# Fitting a nanobody to an HTH cro/C1-type protein, one swap at a time

Our target is an HTH cro/C1-type domain-containing protein: MLNNLEEVRKEKNVSLVDMADLLGVKYQTVREKISGDSDFKFGEALAIQETFFPEYEIKFLFTRKKEEVNQ

Our starting binder is this nanobody: EVQLVESGGGLVQPGGSLTLSCAASGFTLGDYDVAWYRQAPGKKRELVAGISSSRTTIYMDSVKGRFTISRDNAKNSVYLQMNSLRAEDTAVYYCATDYDDDSSGYDLFDFDLWGQGTLVTVSS

Modelled complex:
Amino acid sequence: MLNNLEEVRKEKNVSLVDMADLLGVKYQTVREKISGDSDFKFGEALAIQETFFPEYEIKFLFTRKKEEVNQ
Amino acid sequence: EVQLVESGGGLVQPGGSLTLSCAASGFTLGDYDVAWYRQAPGKKRELVAGISSSRTTIYMDSVKGRFTISRDNAKNSVYLQMNSLRAEDTAVYYCATDYDDDSSGYDLFDFDLWGQGTLVTVSS
Repeated sequence: MLNNLEEVRKEKNVSLVDMADLLGVKYQTVREKISGDSDFKFGEALAIQETFFPEYEIKFLFTRKKEEVNQ
Repeated sequence: EVQLVESGGGLVQPGGSLTLSCAASGFTLGDYDVAWYRQAPGKKRELVAGISSSRTTIYMDSVKGRFTISRDNAKNSVYLQMNSLRAEDTAVYYCATDYDDDSSGYDLFDFDLWGQGTLVTVSS
């Protein structure tokens, strides 16, 4: 889960549909990338940061904290 | 043969400048996002700057305003212009791209194609 991205996105009222429209993908694809079922490409992360969150560090937004998955 | 080759490293005094080059062979680099990483002795590899296939750029705070990343697709190359160099910039510099498959990065982005690195030493 990209917890920092989700927190910032919700604070700034950027929807998953907004991000999906930017990347030219389905809403479901964005949810999967945020949850960790798949990953954003480097260029996708750059586009999101430049477009919606230019005041935030890309490493902050797109670094997953270690999580206890299936423990 | 698919590869990335860095060049342009060397010894430079503090305040000096260097231009690093990342040349691709065996594939069209212009279709790919490229990042520069560096690794100082005893430290983890860290992202320095990146450029997307559409020329969107990013810089880490430690190099912002001093380094400039660019690409020249006609030369199949990406460049890192480094100005106002400091001792803490001493490292082996690598260029990288995600060539083959999706990265499954848990920290940042996993890149699967890396150059051998070029050493930059900033010392008086």

Let's begin with the site. The target's helices present a hydrophobic patch made of F42, A45, L46, I58 and F62, together with G43 and the polar Q49, E50 and K59. Loops add F40 and the charged D39, K41, E57 and R64.

The nanobody surrounds target F42 with D33 and A35 from CDR1 and with F109 and F111 from CDR3. In CDR2, its T56 and I58 lie against target L46. Numbering is sequential along each chain rather than by an antibody scheme, and both partners happen to have an I58.

Every structure we discuss is a model of the complex, so every binding outcome is a prediction rather than a measurement. Each mutant is made from, and compared with, the best design so far, which we call the template.

## 1. L108V

We start in CDR3 with L108V, and the modelled interface improves. The leucine rests against target K59, whereas the valine settles among target F40, K41, A45 and F62. Nearby, the backbone of binder Y106 gains a hydrogen bond to target R64. The shorter side chain seems to let the loop sit differently, in more hydrophobic company. V108 goes into the template.

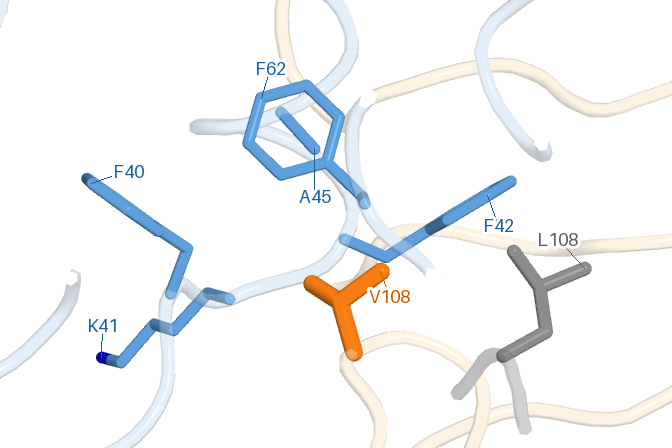
L108V, with the old binder laid onto the new pose, the old side chain gray, the new one orange, and target F40, K41, F42, A45 and F62 blue. Throughout, dashed lines are the polar contacts of just the one model drawn; the text follows the consensus of the predictions, so the two can differ.

## 2. D33T

D33T, in CDR1, is strongly disfavored by the calculation. The aspartate touches target F42 and G43 and hydrogen-bonds to the G43 backbone. With threonine, the nanobody cannot be placed reliably, so we have no new contacts to read. Plausibly, a short, branched, neutral side chain cannot stand in for the carboxylate. We keep D33.

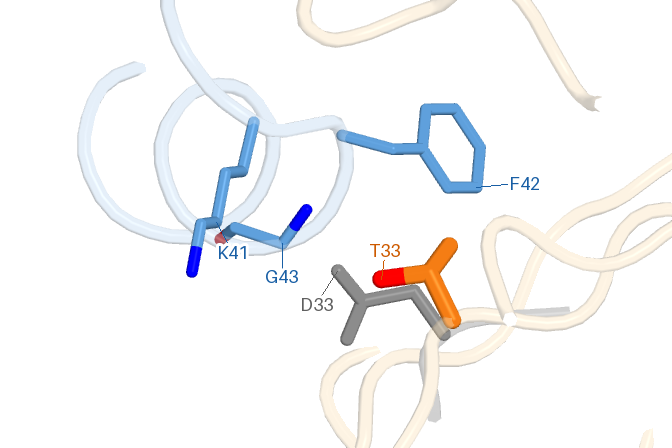
D33T laid onto the template's pose, beside target K41, F42 and G43.

## 3. Y106R

The CDR3 swap Y106R is predicted to be tolerated, with no real gain or loss. The tyrosine leans on target R64 and bonds to it through its own backbone, while the arginine makes a backbone hydrogen bond to target D39 instead. One loop contact apparently substitutes for another, and the template stays as it is.

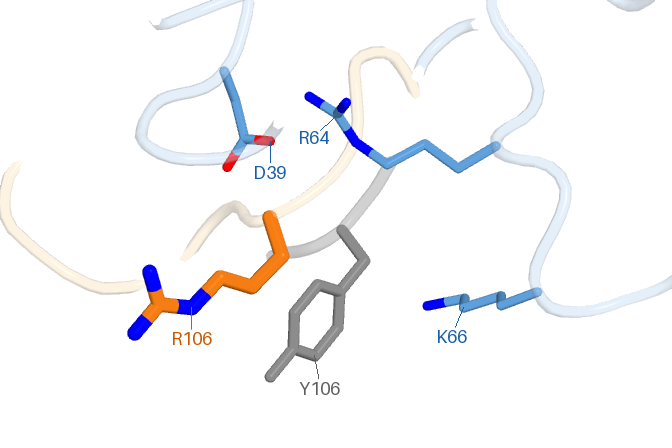
Y106R with target D39, R64 and K66.

## 4. I58A

Next is I58A in the binder's CDR2, and this mutant ranks better. The isoleucine presses against target L46, Q49 and I58, which the alanine only grazes. Why would less contact help? Notice that the backbone of binder D61, in the framework, gains a hydrogen bond to target E57. Removing bulk may let this stretch of the nanobody seat itself more comfortably. A58 joins V108 in the template.

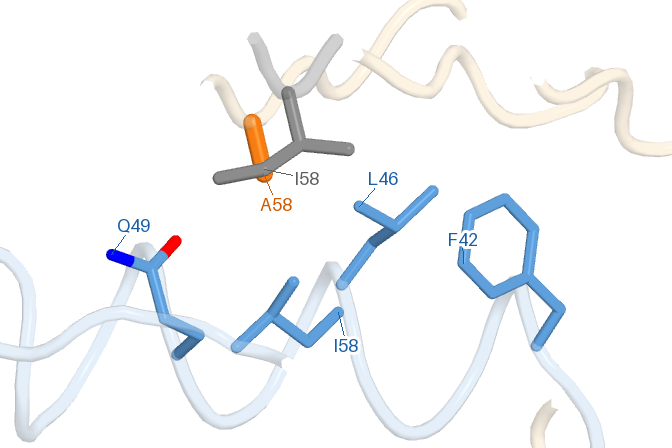
Binder I58A with target F42, L46, Q49 and I58.

## 5. T56F

T56F, also in CDR2, is predicted to stabilize the complex. The phenylalanine keeps the threonine's contacts with target L46 and E50 and extends to A47. Its neighbours engage too: binder S52 now meets target G43 and L46, and the backbone of binder T57 hydrogen-bonds to target E50, although binder Y106 loses its bond to target R64. A broad ring probably covers this helix face better than a small polar group does. We carry F56 forward.

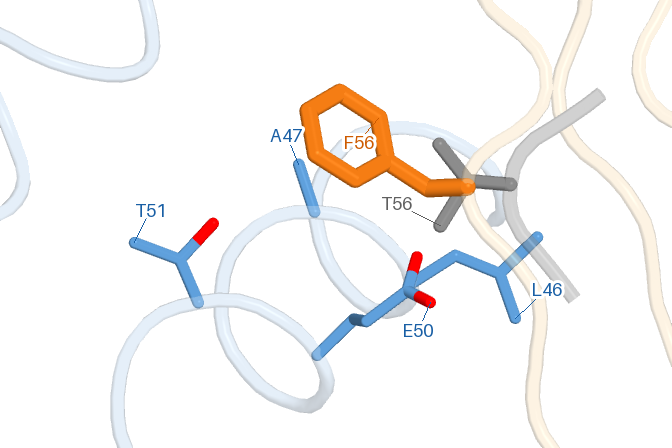
T56F alongside target L46, A47, E50 and T51.

## 6. G50I

With G50I in CDR2, the modelled interface deteriorates sharply. The glycine only brushes target F42 and L46, which might look like room to fill, yet the isoleucine mutant finds no dependable binding arrangement. The likely explanation is that these target residues approach too closely to admit a bulky side chain. G50 stays.

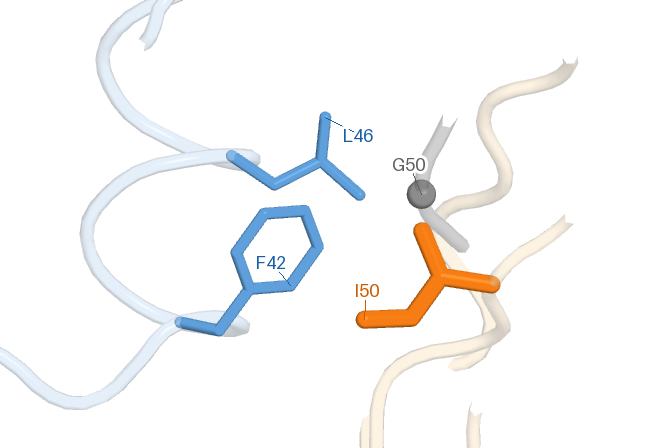
G50I near target F42 and L46.

## 7. D107R

Back in CDR3, D107R ranks about level with the template. The aspartate's backbone hydrogen-bonds to target D39, whereas the arginine merely skims D39 and F40. The salt bridge from binder D101 to target K41 also disappears. The contacts alone don't explain why these losses cost so little. The swap is not carried forward.

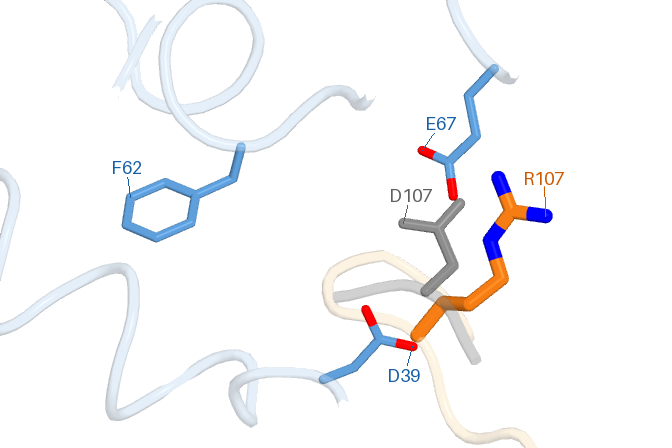
D107R with target D39, F62 and E67.

## 8. G50R

G50R is predicted to be severely damaging. In place of glycine's light touch on target F42 and L46, we get no trustworthy model of the complex. Arginine would bring both bulk and charge into a hydrophobic spot. Since the uncharged isoleucine also fares badly, size is the simpler explanation, and the template keeps its glycine.

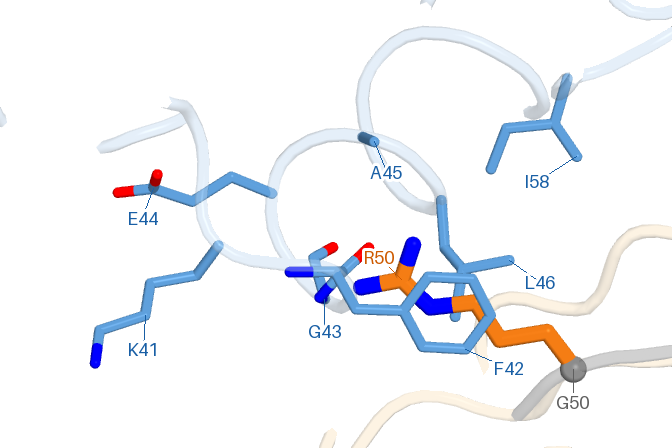
G50R laid onto the template's pose, with target K41 through L46 and I58.

## 9. D33E

The swap D33E ranks worse. The glutamate still lies against target F42 and G43, but the hydrogen bond to the G43 backbone is gone, and binder S52 loses touch with G43 as well. The charge is unchanged, so geometry seems to matter: an extra methylene may carry the carboxylate past its partner. Taken with threonine, this suggests a need for both aspartate's chemistry and its length. D33 remains.

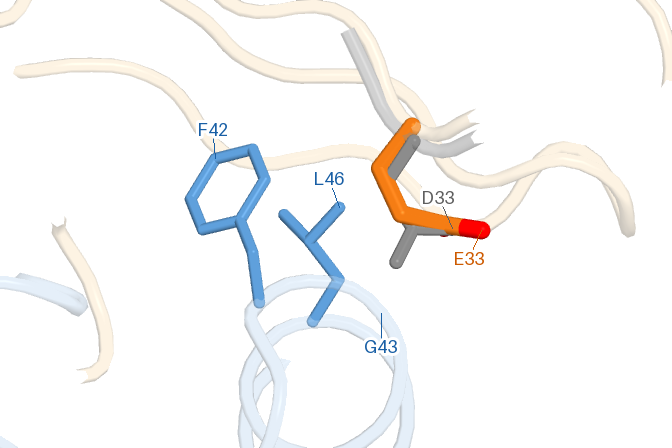
D33E beside target F42, G43 and L46.

## 10. D107Y

D107Y leaves the ranking essentially unchanged. The backbone hydrogen bond to target D39 gives way to a glancing contact with the same residue. Acidic, basic and aromatic side chains now all rank alike here, so position 107 probably contributes little. We stay with the aspartate.

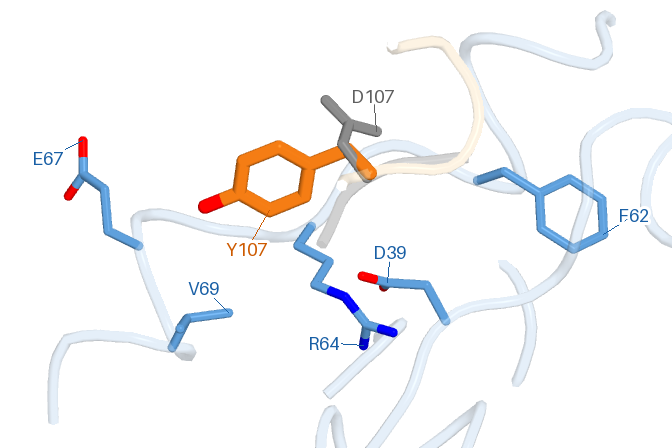
D107Y with target D39, F62, R64, E67 and V69.

## 11. S52Q

The calculation heavily disfavors S52Q in CDR2. Serine and glutamine both sit against target G43 and L46, so the contacts don't account for the drop. One possibility is that the target's glycine allows a very close approach to the helix, which a longer side chain would strain. The template retains S52.

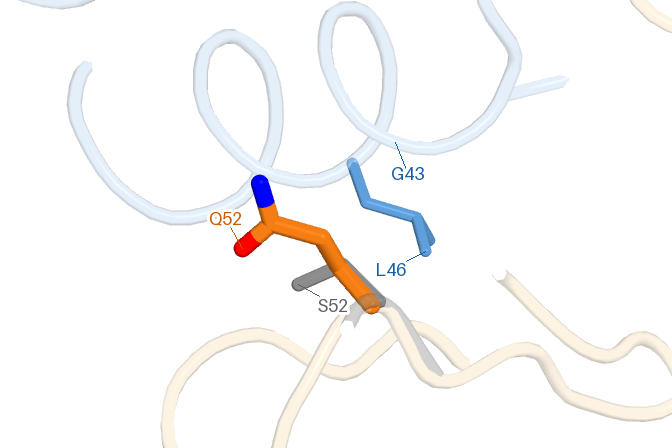
S52Q next to target G43 and L46.

## 12. F111P

F111P, in CDR3, is predicted to destabilize the complex. The phenylalanine rests on target F42, while the proline makes no lasting contact with the target. The effects spread along the loop: binder D107 loses its bond to target D39, binder V108 leaves target F40, and binder F109 leaves target I58. Binder Y106 does pick up target K66, evidently without compensating. Besides removing the aromatic ring, proline probably reshapes the backbone. We keep F111.

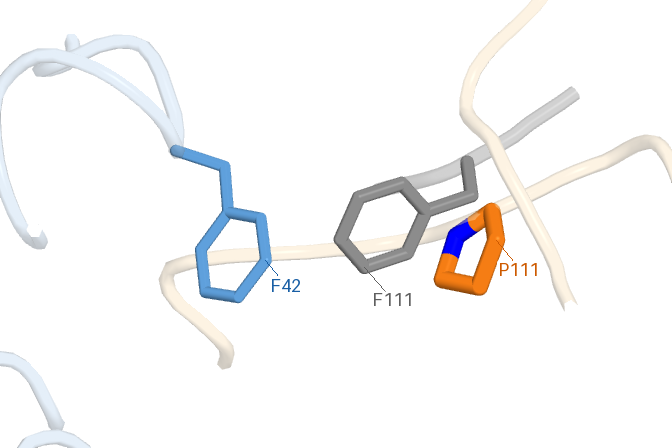
F111P and target F42.

## 13. F111L

F111L also ranks below the template. Leucine is hydrophobic and spares the backbone proline's constraint, yet it hardly reaches target F42, and no other contacts change. This gives us a cleaner comparison. Both replacements give up close contact with F42, which suggests that the aromatic ring itself matters. F111 stays in place.

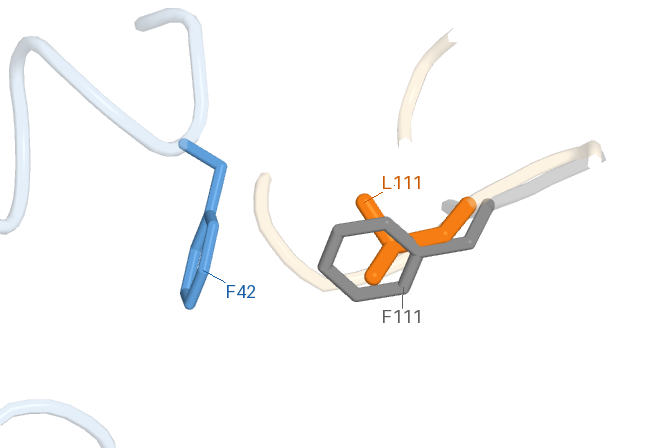
F111L and target F42.

## 14. F109Y

The modelled interface deteriorates with F109Y. In the current template, this CDR3 phenylalanine nestles among target F42, I58, K59 and F62. The tyrosine keeps F42 and F62 and hydrogen-bonds to the backbone of target I58, but gives up the packing against I58 and K59. Binder Y106 also gains a backbone bond to target D39. So new hydrogen bonds are no guarantee of progress: accommodating a hydroxyl in this largely nonpolar pocket may cost more than it returns. We leave the swap behind.

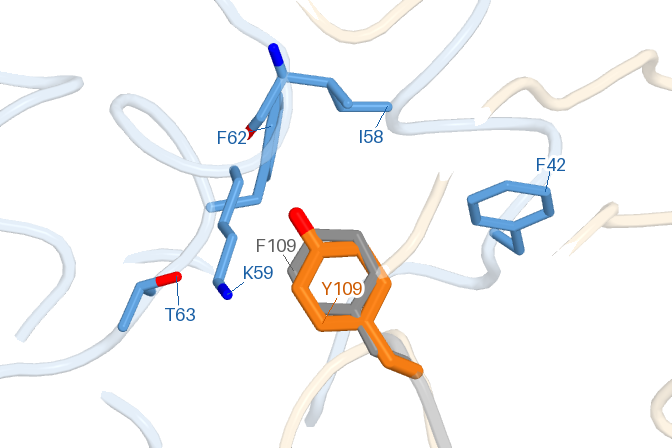
F109Y among target F42, I58, K59, F62 and T63.

## 15. F109I

F109I is likewise disfavored by the calculation. The isoleucine holds on to target F42 but loses I58, K59 and F62. Elsewhere, binder V108 gains target A45, while binder A58 parts from target I58. Hydrophobicity alone appears insufficient. Together with tyrosine, this points to a pocket suited to a flat, unsubstituted ring, and F109 is retained.

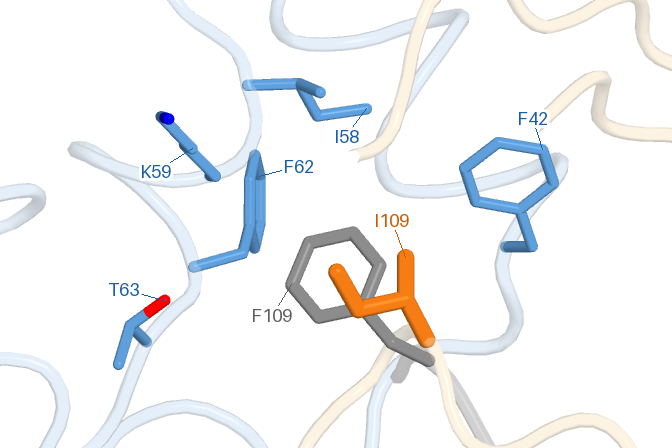
F109I among target F42, I58, K59, F62 and T63.

## 16. A58V

Returning to CDR2, A58V is predicted to be damaging. In the template, the alanine now sits against target I58. Valine adds target L46, but binder S52 loses its own contact with that leucine, and a regained backbone bond from binder Y106 to target R64 does not make up the difference. Even modest extra bulk may nudge CDR2 out of position. We keep the alanine.

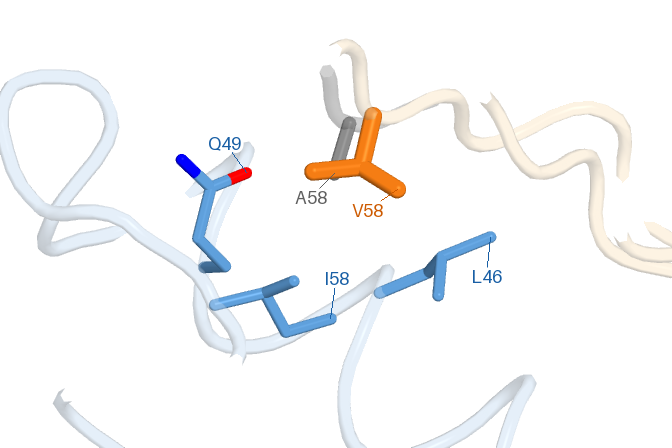
Binder A58V with target L46, Q49 and I58.

## 17. A58I

A58I restores the starting residue, and the mutant ranks worse. The isoleucine reaches target L46 and Q49 as well as I58. However, binder S52 again loses target L46, and binder D61 loses both its packing and its backbone bond with target E57. This agrees with I58A and A58V: a larger residue here seems to make its own contacts at its neighbours' expense. A58 stays.

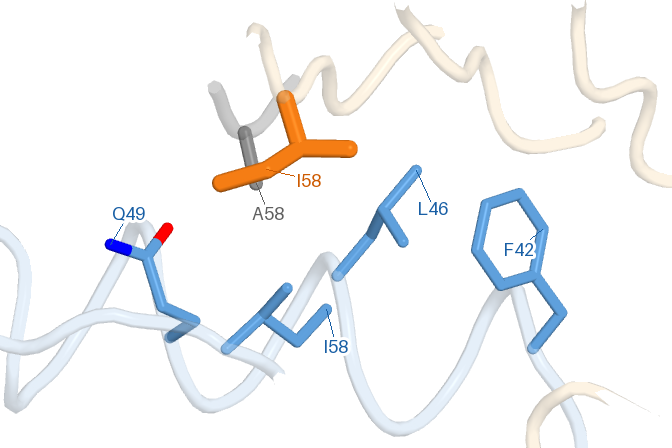
Binder A58I with target F42, L46, Q49 and I58.

## 18. G50N

G50N is predicted to destabilize the complex greatly. Where glycine lies just within reach of target F42 and L46, asparagine leaves the nanobody without a credible placement. Hydrophobic, charged and neutral polar replacements all fare badly, so space is the likely limit, though a need for glycine's backbone flexibility could also explain it. The template is unchanged.

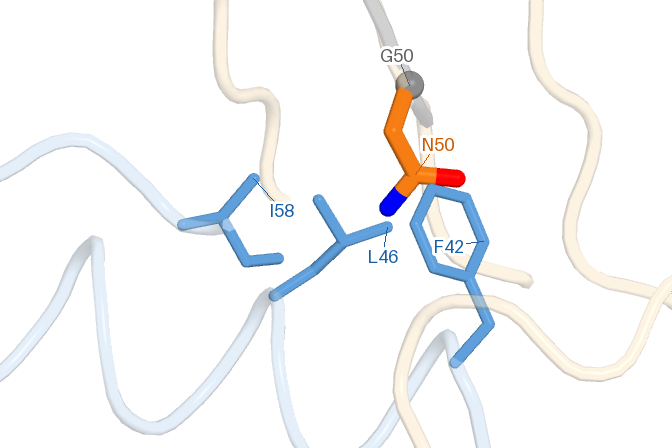
G50N laid onto the template's pose, with target F42, L46 and I58.

## What this target wants from a binder

The best design overall is L108V+I58A+T56F, which ranks far better than the start and has a confidently predicted interface.

Here is its sequence: EVQLVESGGGLVQPGGSLTLSCAASGFTLGDYDVAWYRQAPGKKRELVAGISSSRFTAYMDSVKGRFTISRDNAKNSVYLQMNSLRAEDTAVYYCATDYDDDSSGYDVFDFDLWGQGTLVTVSS

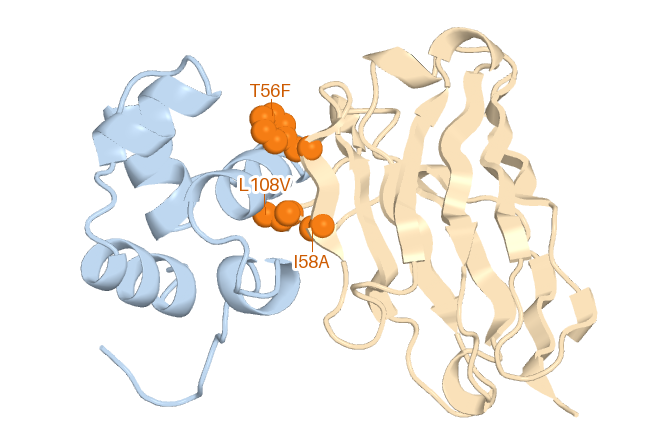
The whole final complex, with the target pale blue, the binder pale orange and the side chains changed by L108V+I58A+T56F as orange spheres.

The predictions favor a hydrophobic enclosure around target F42, built from binder A35, framework L47, V108, F109 and F111. They prefer valine to leucine at 108, and phenylalanine to every alternative tried at 109 and 111. Along the target helix from G43 to E50, they favor an aspartate at binder position 33, bonded to the G43 backbone, and a phenylalanine at binder position 56, spread across target L46, A47 and E50.

Between these anchors, the calculation prefers small binder residues: glycine at 50, serine at 52 and alanine at 58. Polar links complete the modelled interface, including binder T57 to target E50, binder D61 to target E57, and binder D101 to target K41. Binder positions 106 and 107 tolerate the swaps tried without benefiting from them.

The changes to avoid, according to these predictions, are added bulk at binder positions 50, 52 and 58, a lost or displaced carboxylate at 33, a missing aromatic ring at 109 or 111, and a hydroxyl on the ring at 109.